Side-chain replacements in a minibinder against MsrA

A tryptophan, its broad indole ring set among tyrosines and cysteines, marked the site on the target, peptide methionine sulfoxide reductase MsrA from Corynebacterium diphtheriae. Variants of a 67-residue minibinder were ranked at this site, each against the best design so far, called the template. All structures and outcomes were computed, so they describe predicted binding and not measurements.

Target sequence: MGWLFGAPRLVEEKDALKGGPHPVLPNPQPHAVLGTLRGQPGTETIYIGIGCYWGAEKLFWETPGVVYTSVGFAGGITPNPTYRETCTGRTNHTEIVEVVYDPTQVTFDELVVKAMEAHDPTQGYRQGNDTGTQYRSAIYTAGPNAEQQAQRAREIVEHYAPKLAAAGLGRITTEILPLASTPAGEYYMAEDEHQQYLHKNPLGYCPHHSTGVACGIPEA

Starting binder sequence: QTPQEREVQQIANLIAEEYGAAANFEAYAVAKAHPRNGREAIFRSLEEEYGPEQRERIERRLRELQQ

Computed backbone of the complex, before any changes:
């Protein structure tokens, strides 16, 4: 009975934290591992939530063809949230890795498959030991092909769902839509100490919650 | 990295395994606020949040790591 009142849920706009007028990290340093900044010509961006973003960011910066990553928040209401604000569950944001990639070296489909295989996407407002709406599975798309890419991600997820069901898992709860269509419509970088966290703290917390079920890429 | 910083990291990682990333981050914040007494500050905070049995469980696991 008592713990049901603390179960994670999204809040109404009137109950959401107000946030701030300015970015928490207005002048990010170059990527501590890759040496890059975002905005390089010929790159594309995908926003991926697969639970705690510390391990998730490392997964993607180690992927050949990824040229920049950052961690932050998206999918919710509160502008310019802090990490502590997000952890209250009153921003509706989820923890997100910004993945900037060279599409000639790694494809959108490959990144979606990597994301799906790297976590349990059936856990709703939880990922392993991390409970809260800020740990929900999500894919937010960006750029001129954002709608087409969101639709493609849904096809990949639909292809994966019966394989998870056959393994005894539940429904995929991954939130999939263009970033611009989320309530705030923006990605907000987290504080500098969260960026490349496992590079700065090599023995830090790094959960891997893979189901062991292969996703595969369905033919387009 | 000092011996004290290394021990704080060990405790914070044990906390993450049971209580997740937010609790791990809070453990570091608590230790930073008490630089000469980080271990005890973390365990006091853990006891306040989760109770004495949960504190004892983490303390036991730390002792096992240090054998």
């Amino acid at each position: 009975m008592g713990w049901l009142f603390g179960a994670p849920r999204l809040v109404e706009e009137k109950d959401a934290l107000k946030g701030g007028p300015h970015p928490v990290l207005p002048n990010p340093q170059p990527h501590a591992v890759l040496g890059t900044l975002r905005g390089q010509p010929g790159t594309e961006t995908i926003y991926i939530g697969i639970g705690c973003y510390w391990g998730a960011e490392k997964l993607f910066w180690e992927t050949p063809g990824v040229v920049y990553t950052s961690v932050g928040f998206a999918g919710g209401i509160t502008p310019n949230p802090t990490y502590r604000e997000t952890c209250t569950g009153r921003t509706n944001h989820t923890e997100i890795v910004e993945v900037v990639y060279d599409p000639t070296q790694v494809t959108f489909d490959e990144l979606v498959v990597k994301a799906m295989e790297a976590h349990d996407p059936t856990q709703g407002y939880r990922q392993g030991n991390d409970t809260g709406t800020q740990y929900r599975s999500a894919i937010y798309t960006a750029g001129p092909n954002a709608e087409q890419q969101a639709q493609r991600a849904r096809e990949i997820v639909e292809h994966y769902a019966p394989k998870l069901a056959a393994a005894g898992l539940g429904r995929i709860t991954t939130e999939i839509l263009p970033l611009a269509s989320t309530p705030a419509g923006e990605y907000y970088m987290a504080e500098d100490e969260h960026q490349q966290y496992l590079h700065k703290n090599p023995l830090g917390y790094c959960p891997h919650h893979s189901t062991g079920v292969a996703c595969g890429i369905p033919e387009a | 990295q000092t011996p004290q910083e290394r021990e704080v990291q060990q405790i914070a990682n044990l906390i993450a395994e049971e209580y997740g990333a937010a609790a791990n981050f809070e453990a570091y914040a608590v230790a930073k606020a008490h630089p000469r007494n980080g271990r005890e500050a973390i365990f006091r905070s853990l006891e306040e949040e989760y109770g004495p049995e949960q504190r004892e469980r983490i303390e036991r696991r730390l002792r096992e790591l240090q054998q």

The first candidate carried Ala16Gly + Ala21Thr. In the starting binder, Ala16 of helix 1 rested against target Tyr205. Ala21 of helix 2 lay among target Cys52, Trp54 and Tyr205, with a backbone hydrogen bond to Asp130. The predicted effect was positive, and this candidate became the template. Gly16 made a backbone hydrogen bond to Tyr205, Thr21 kept the alanine's contacts while adding a side-chain hydrogen bond to Asp130, and binder Asn24 came against Tyr205. Removing a methyl group may have let helix 1 approach more closely, and a hydroxyl suits a nearby carboxylate, but neither replacement could be credited alone.

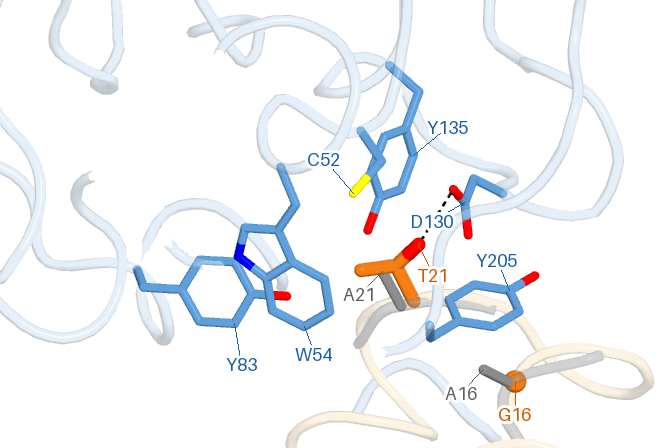
Ala16Gly + Ala21Thr near target Cys52, Trp54, Asp130 and Tyr205, with old side chains in gray, new ones in orange and target residues in blue. Dashes in these pictures mark polar contacts in a single prediction; some don't hold up in repeat predictions, and the text doesn't count them.

Tyr28Met altered a helix 2 residue that only grazed target Tyr197. The replacement was predicted to stabilize the complex and was carried forward. Methionine made the same marginal contact, so the contacts did not explain the gain.

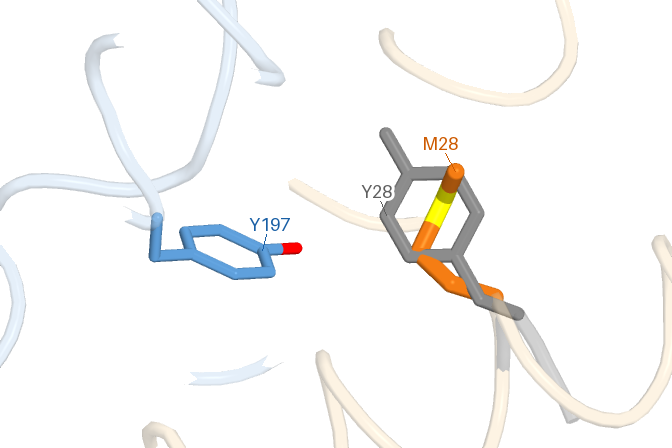
Tyr28Met beside target Tyr197.

Glu26Asp shortened the helix 2 side chain that formed a salt bridge with target Arg84. The prediction was essentially unchanged, and the template kept glutamate. Aspartate also paired with Arg84, while binder Arg6 gained contact with target Leu203 and binder Phe25 with target Tyr197. The long, flexible arginine could probably meet a carboxylate at either reach.

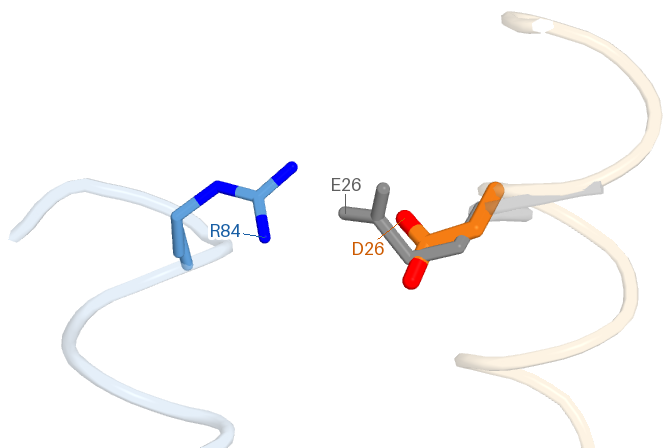
Glu26Asp beside target Arg84.

Ala22Tyr put a large ring on helix 2, where alanine had lightly brushed target Tyr83, Cys87 and Tyr135. Its predicted effect was neutral, and it was not retained. Tyr22 lay against target Met1, Tyr83, Arg84 and Cys87, and binder Glu49 hydrogen-bonded to the backbone of target Met1 and Gly2. There seemed to be room for a ring, but the added contacts may have been worth little, particularly those with a chain end that could be mobile.

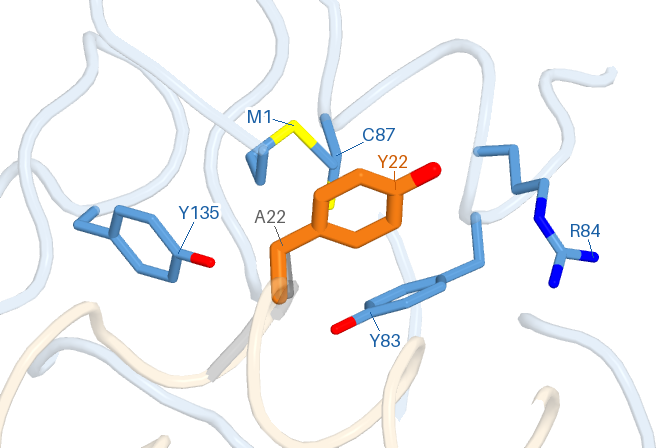
Ala22Tyr with target Met1, Tyr83, Arg84, Cys87 and Tyr135.

In Gly16Phe, an aromatic residue took the place of the glycine whose backbone bonded to target Tyr205. This was predicted to destabilize the complex greatly, and the template stood. Phe16 touched target Tyr205 and Pro207, but the backbone hydrogen bond disappeared. So did the bonds from binder Asn13 to target Leu203 and from binder Glu17 to target Asn129, along with the contact between binder Thr21 and Tyr205. The ring probably wedged helix 1 out of its position against the target's loops.

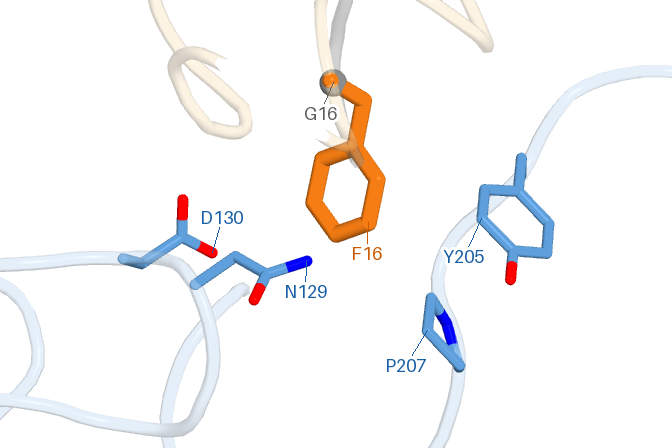
Gly16Phe with target Asn129, Asp130, Tyr205 and Pro207.

Gly16Gln placed a flexible, polar side chain at the same position next to target Tyr205. The predicted effect was strongly negative, so glycine stayed. Gln16 leaned on Tyr205 and hydrogen-bonded to its backbone, and binder Arg6, Gln9 and Glu17 gained contacts along that loop. However, binder Thr21 and Asn24 both lost touch with Tyr205. Since an aromatic and a polar side chain both fared badly, size was the likelier problem at position 16.

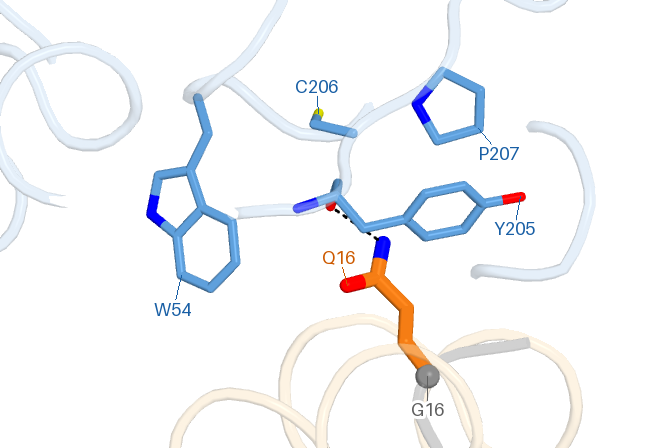
Gly16Gln with target Trp54, Tyr205, Cys206 and Pro207.

Asn24Trp enlarged a helix 2 residue that sat against target Tyr205. The replacement was predicted to destabilize the complex and was set aside. The indole reached target Trp54, Tyr197, Gly204 and Tyr205, but binder Asn13 lost both its hydrogen bond to the backbone of target Leu203 and its contact with Tyr205. Binder Gln9 exchanged its packing against Leu203 for a hydrogen bond to that residue's backbone. The bulky ring apparently won its own contacts at the expense of the fit of helix 1.

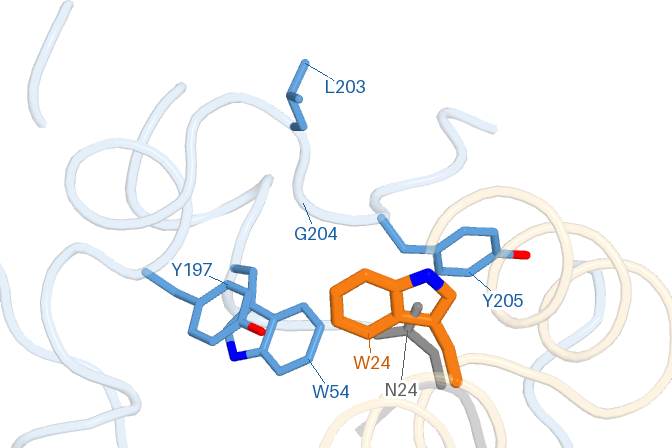
Asn24Trp with target Trp54, Tyr197, Leu203, Gly204 and Tyr205.

Gln9Tyr changed a helix 1 residue that rested on target Leu203. Here the predicted effect was positive, and the candidate became the new template. Tyr9 spread across target Asn201, Leu203 and Gly204 and hydrogen-bonded to Asn201, while binder Gln1 and Arg6 also met Leu203. Tyrosine probably suited this loop because its flat ring could cover the leucine and adjacent backbone while still offering a polar group to the asparagine.

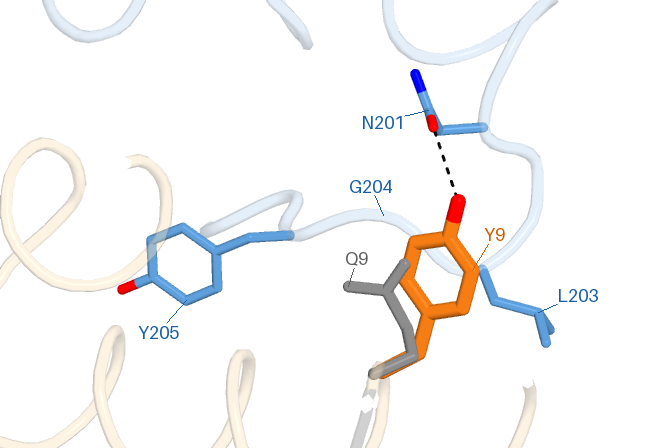
Gln9Tyr with target Asn201, Leu203, Gly204 and Tyr205.

Phe25Asn substituted a small amide for the helix 2 ring that nestled among target Trp54, Tyr83, Glu193 and His194. A slight destabilization was predicted, and phenylalanine was kept. Asn25 still touched Trp54 and Tyr83 but no longer reached Glu193 or His194, and the salt bridge from binder Glu26 to target Arg84 was lost. The phenyl ring likely filled this space more completely, although the cost of removing it was small.

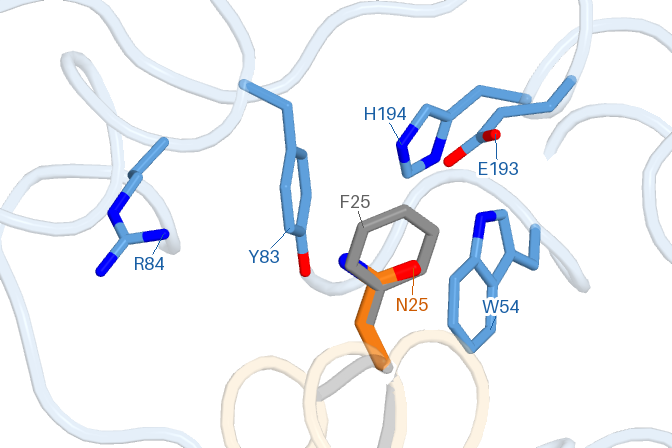
Phe25Asn with target Trp54, Tyr83, Arg84, Glu193 and His194.

Thr21Ser removed a methyl group from the residue that touched target Cys52, Trp54 and Tyr205 and bonded to Asp130. Predicted stability remained about the same, leaving threonine in the template. Serine gave up Trp54 but kept the other contacts, including the backbone and side-chain hydrogen bonds to Asp130. The methyl group thus seemed dispensable when the hydroxyl remained.

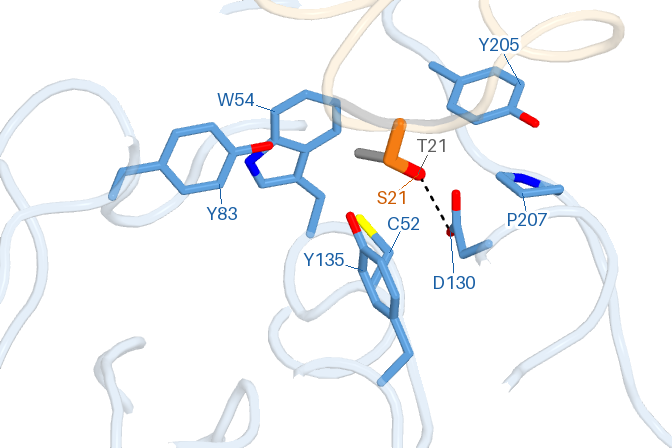
Thr21Ser among target residues including Cys52, Trp54, Asp130 and Tyr205.

Asn24Val exchanged the amide lying against target Tyr205 for a compact nonpolar group. The predicted effect was negligible, and the template was unchanged. Val24 touched target Trp54 as well as Tyr205, while binder Ala22 lost contact with target Cys87. Taken with the tryptophan candidate, this suggested that modest size mattered more than polarity at position 24.

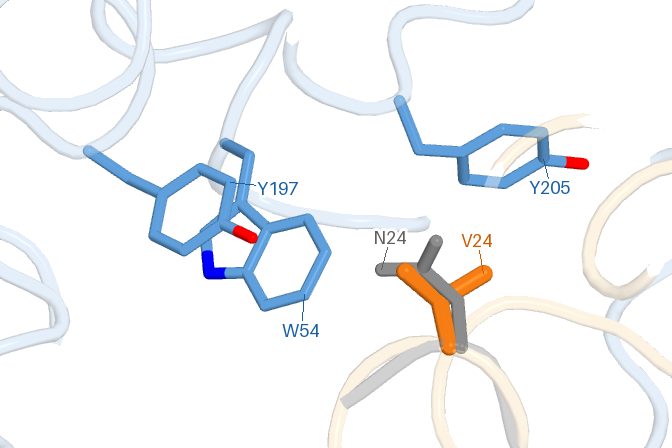
Asn24Val with target Trp54, Tyr197 and Tyr205.

Tyr9Val + Phe25Ile introduced branched aliphatic side chains on both helices. Tyr9 had covered target Asn201, Leu203 and Gly204, and Phe25 had met target Trp54, Tyr83, Glu193 and His194. Together the replacements were predicted to destabilize the complex severely, and neither was kept. Val9 retained only Leu203, with no hydrogen bond to Asn201, and Ile25 only Trp54 and Tyr83. Binder Gln1 and Ala22 lost their contacts, and binder Glu26 its salt bridge. The shorter side chains probably could not span the surfaces that the rings had covered, though the loss could not be apportioned between them.

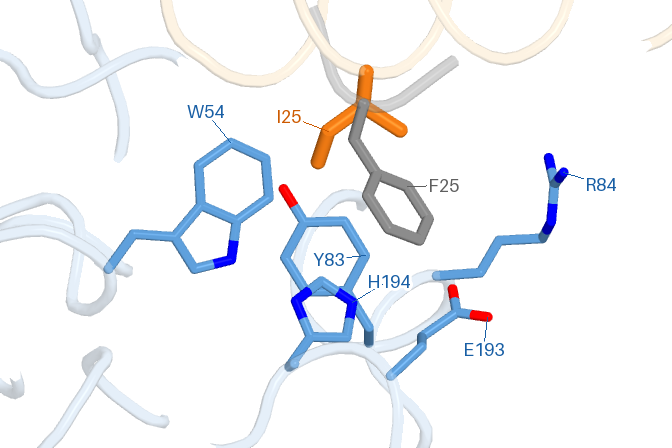
Phe25Ile, from Tyr9Val + Phe25Ile, with target Trp54, Tyr83, Arg84, Glu193 and His194.

Gln1Lys placed a charged side chain in the binder's N-terminal loop, where glutamine touched target Leu203. It made no appreciable difference to the prediction and was not adopted. Lysine also lay against Leu203, while binder Arg6 lost that contact and binder Phe25 gained one with target Tyr197. The methylene groups of either side chain could presumably serve at this peripheral position.

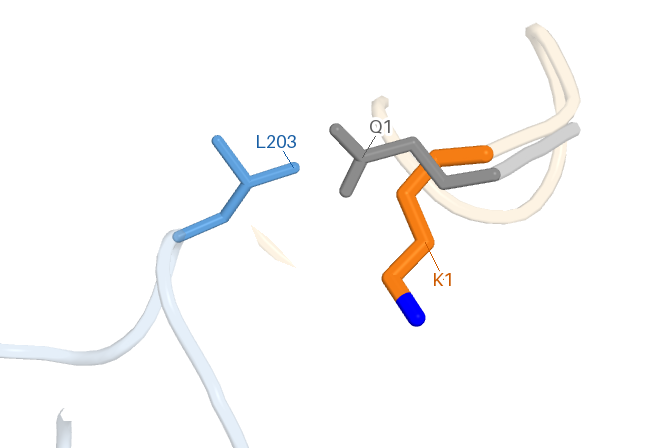
Gln1Lys beside target Leu203.

Asn13Tyr + Glu17Ser altered successive turns of helix 1. Asn13 had hydrogen-bonded to the backbone of target Leu203 and touched Tyr205, and the backbone of Glu17 had bonded to target Asn129. The pair had a large negative predicted effect and was discarded. Tyr13 lay against target Gly204 and Tyr205 without the bond to Leu203, Ser17 preserved the bond to Asn129, and binder Ala22 parted from target Cys87. Loss of the asparagine's hydrogen bond was a plausible cause, but neither replacement was examined separately.

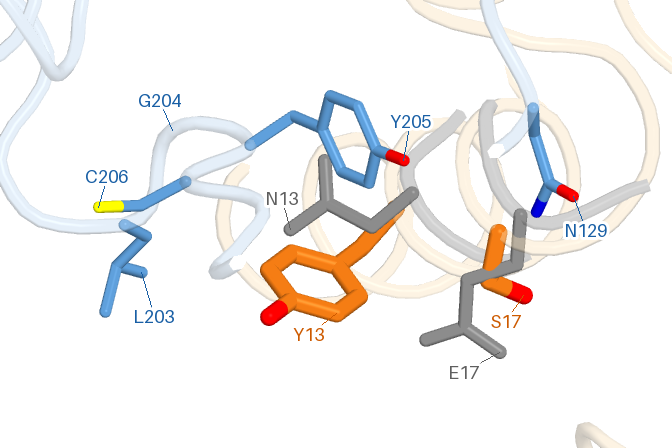
Asn13Tyr + Glu17Ser with target Asn129, Leu203, Gly204, Tyr205 and Cys206.

The best design overall was therefore the template carrying Gln9Tyr + Ala16Gly + Ala21Thr + Tyr28Met. Relative to the start, the combined predicted effect was strongly positive, and the interface was modelled with confidence.

Final binder sequence: QTPQEREVYQIANLIGEEYGTAANFEAMAVAKAHPRNGREAIFRSLEEEYGPEQRERIERRLRELQQ

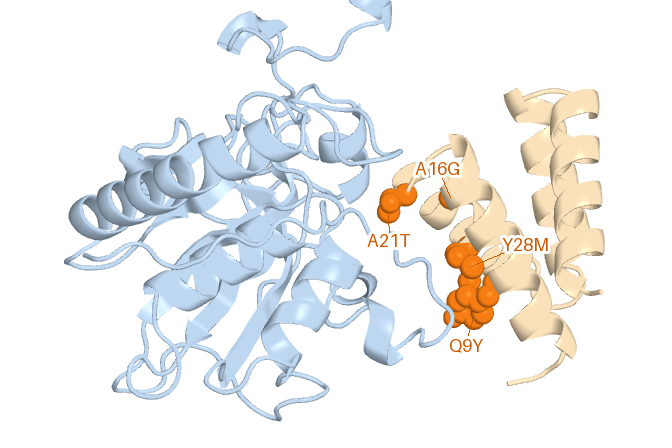
The whole final complex, with the target in pale blue, the binder in pale orange and the side chains that differ from the start as orange spheres.

The predictions favored a binder whose helix 1 lay close along the target loop from Asn201 to Tyr205. That meant tyrosine at binder position 9 to cover the loop and bond to Asn201, glycine at 16 beside Tyr205, and probably asparagine at 13 to bond to the loop's backbone. On helix 2, they favored a small hydroxyl-bearing residue at 21, either threonine or serine, facing target Asp130, and more mildly phenylalanine at 25 against target Trp54 and Tyr83. A compact side chain sufficed at 24, either acidic residue served at 26 opposite target Arg84, and methionine was preferred to tyrosine at 28 for no evident reason. The replacements tried at binder positions 1 and 22 mattered little.

The predictions disfavored large side chains at binder position 16, a bulky ring at 24, exchanging the rings at 9 and 25 together for branched aliphatic groups, and pairing tyrosine at 13 with serine at 17. Added bulk was best avoided wherever it displaced the binder's existing contacts with target Tyr205 and the neighboring backbone.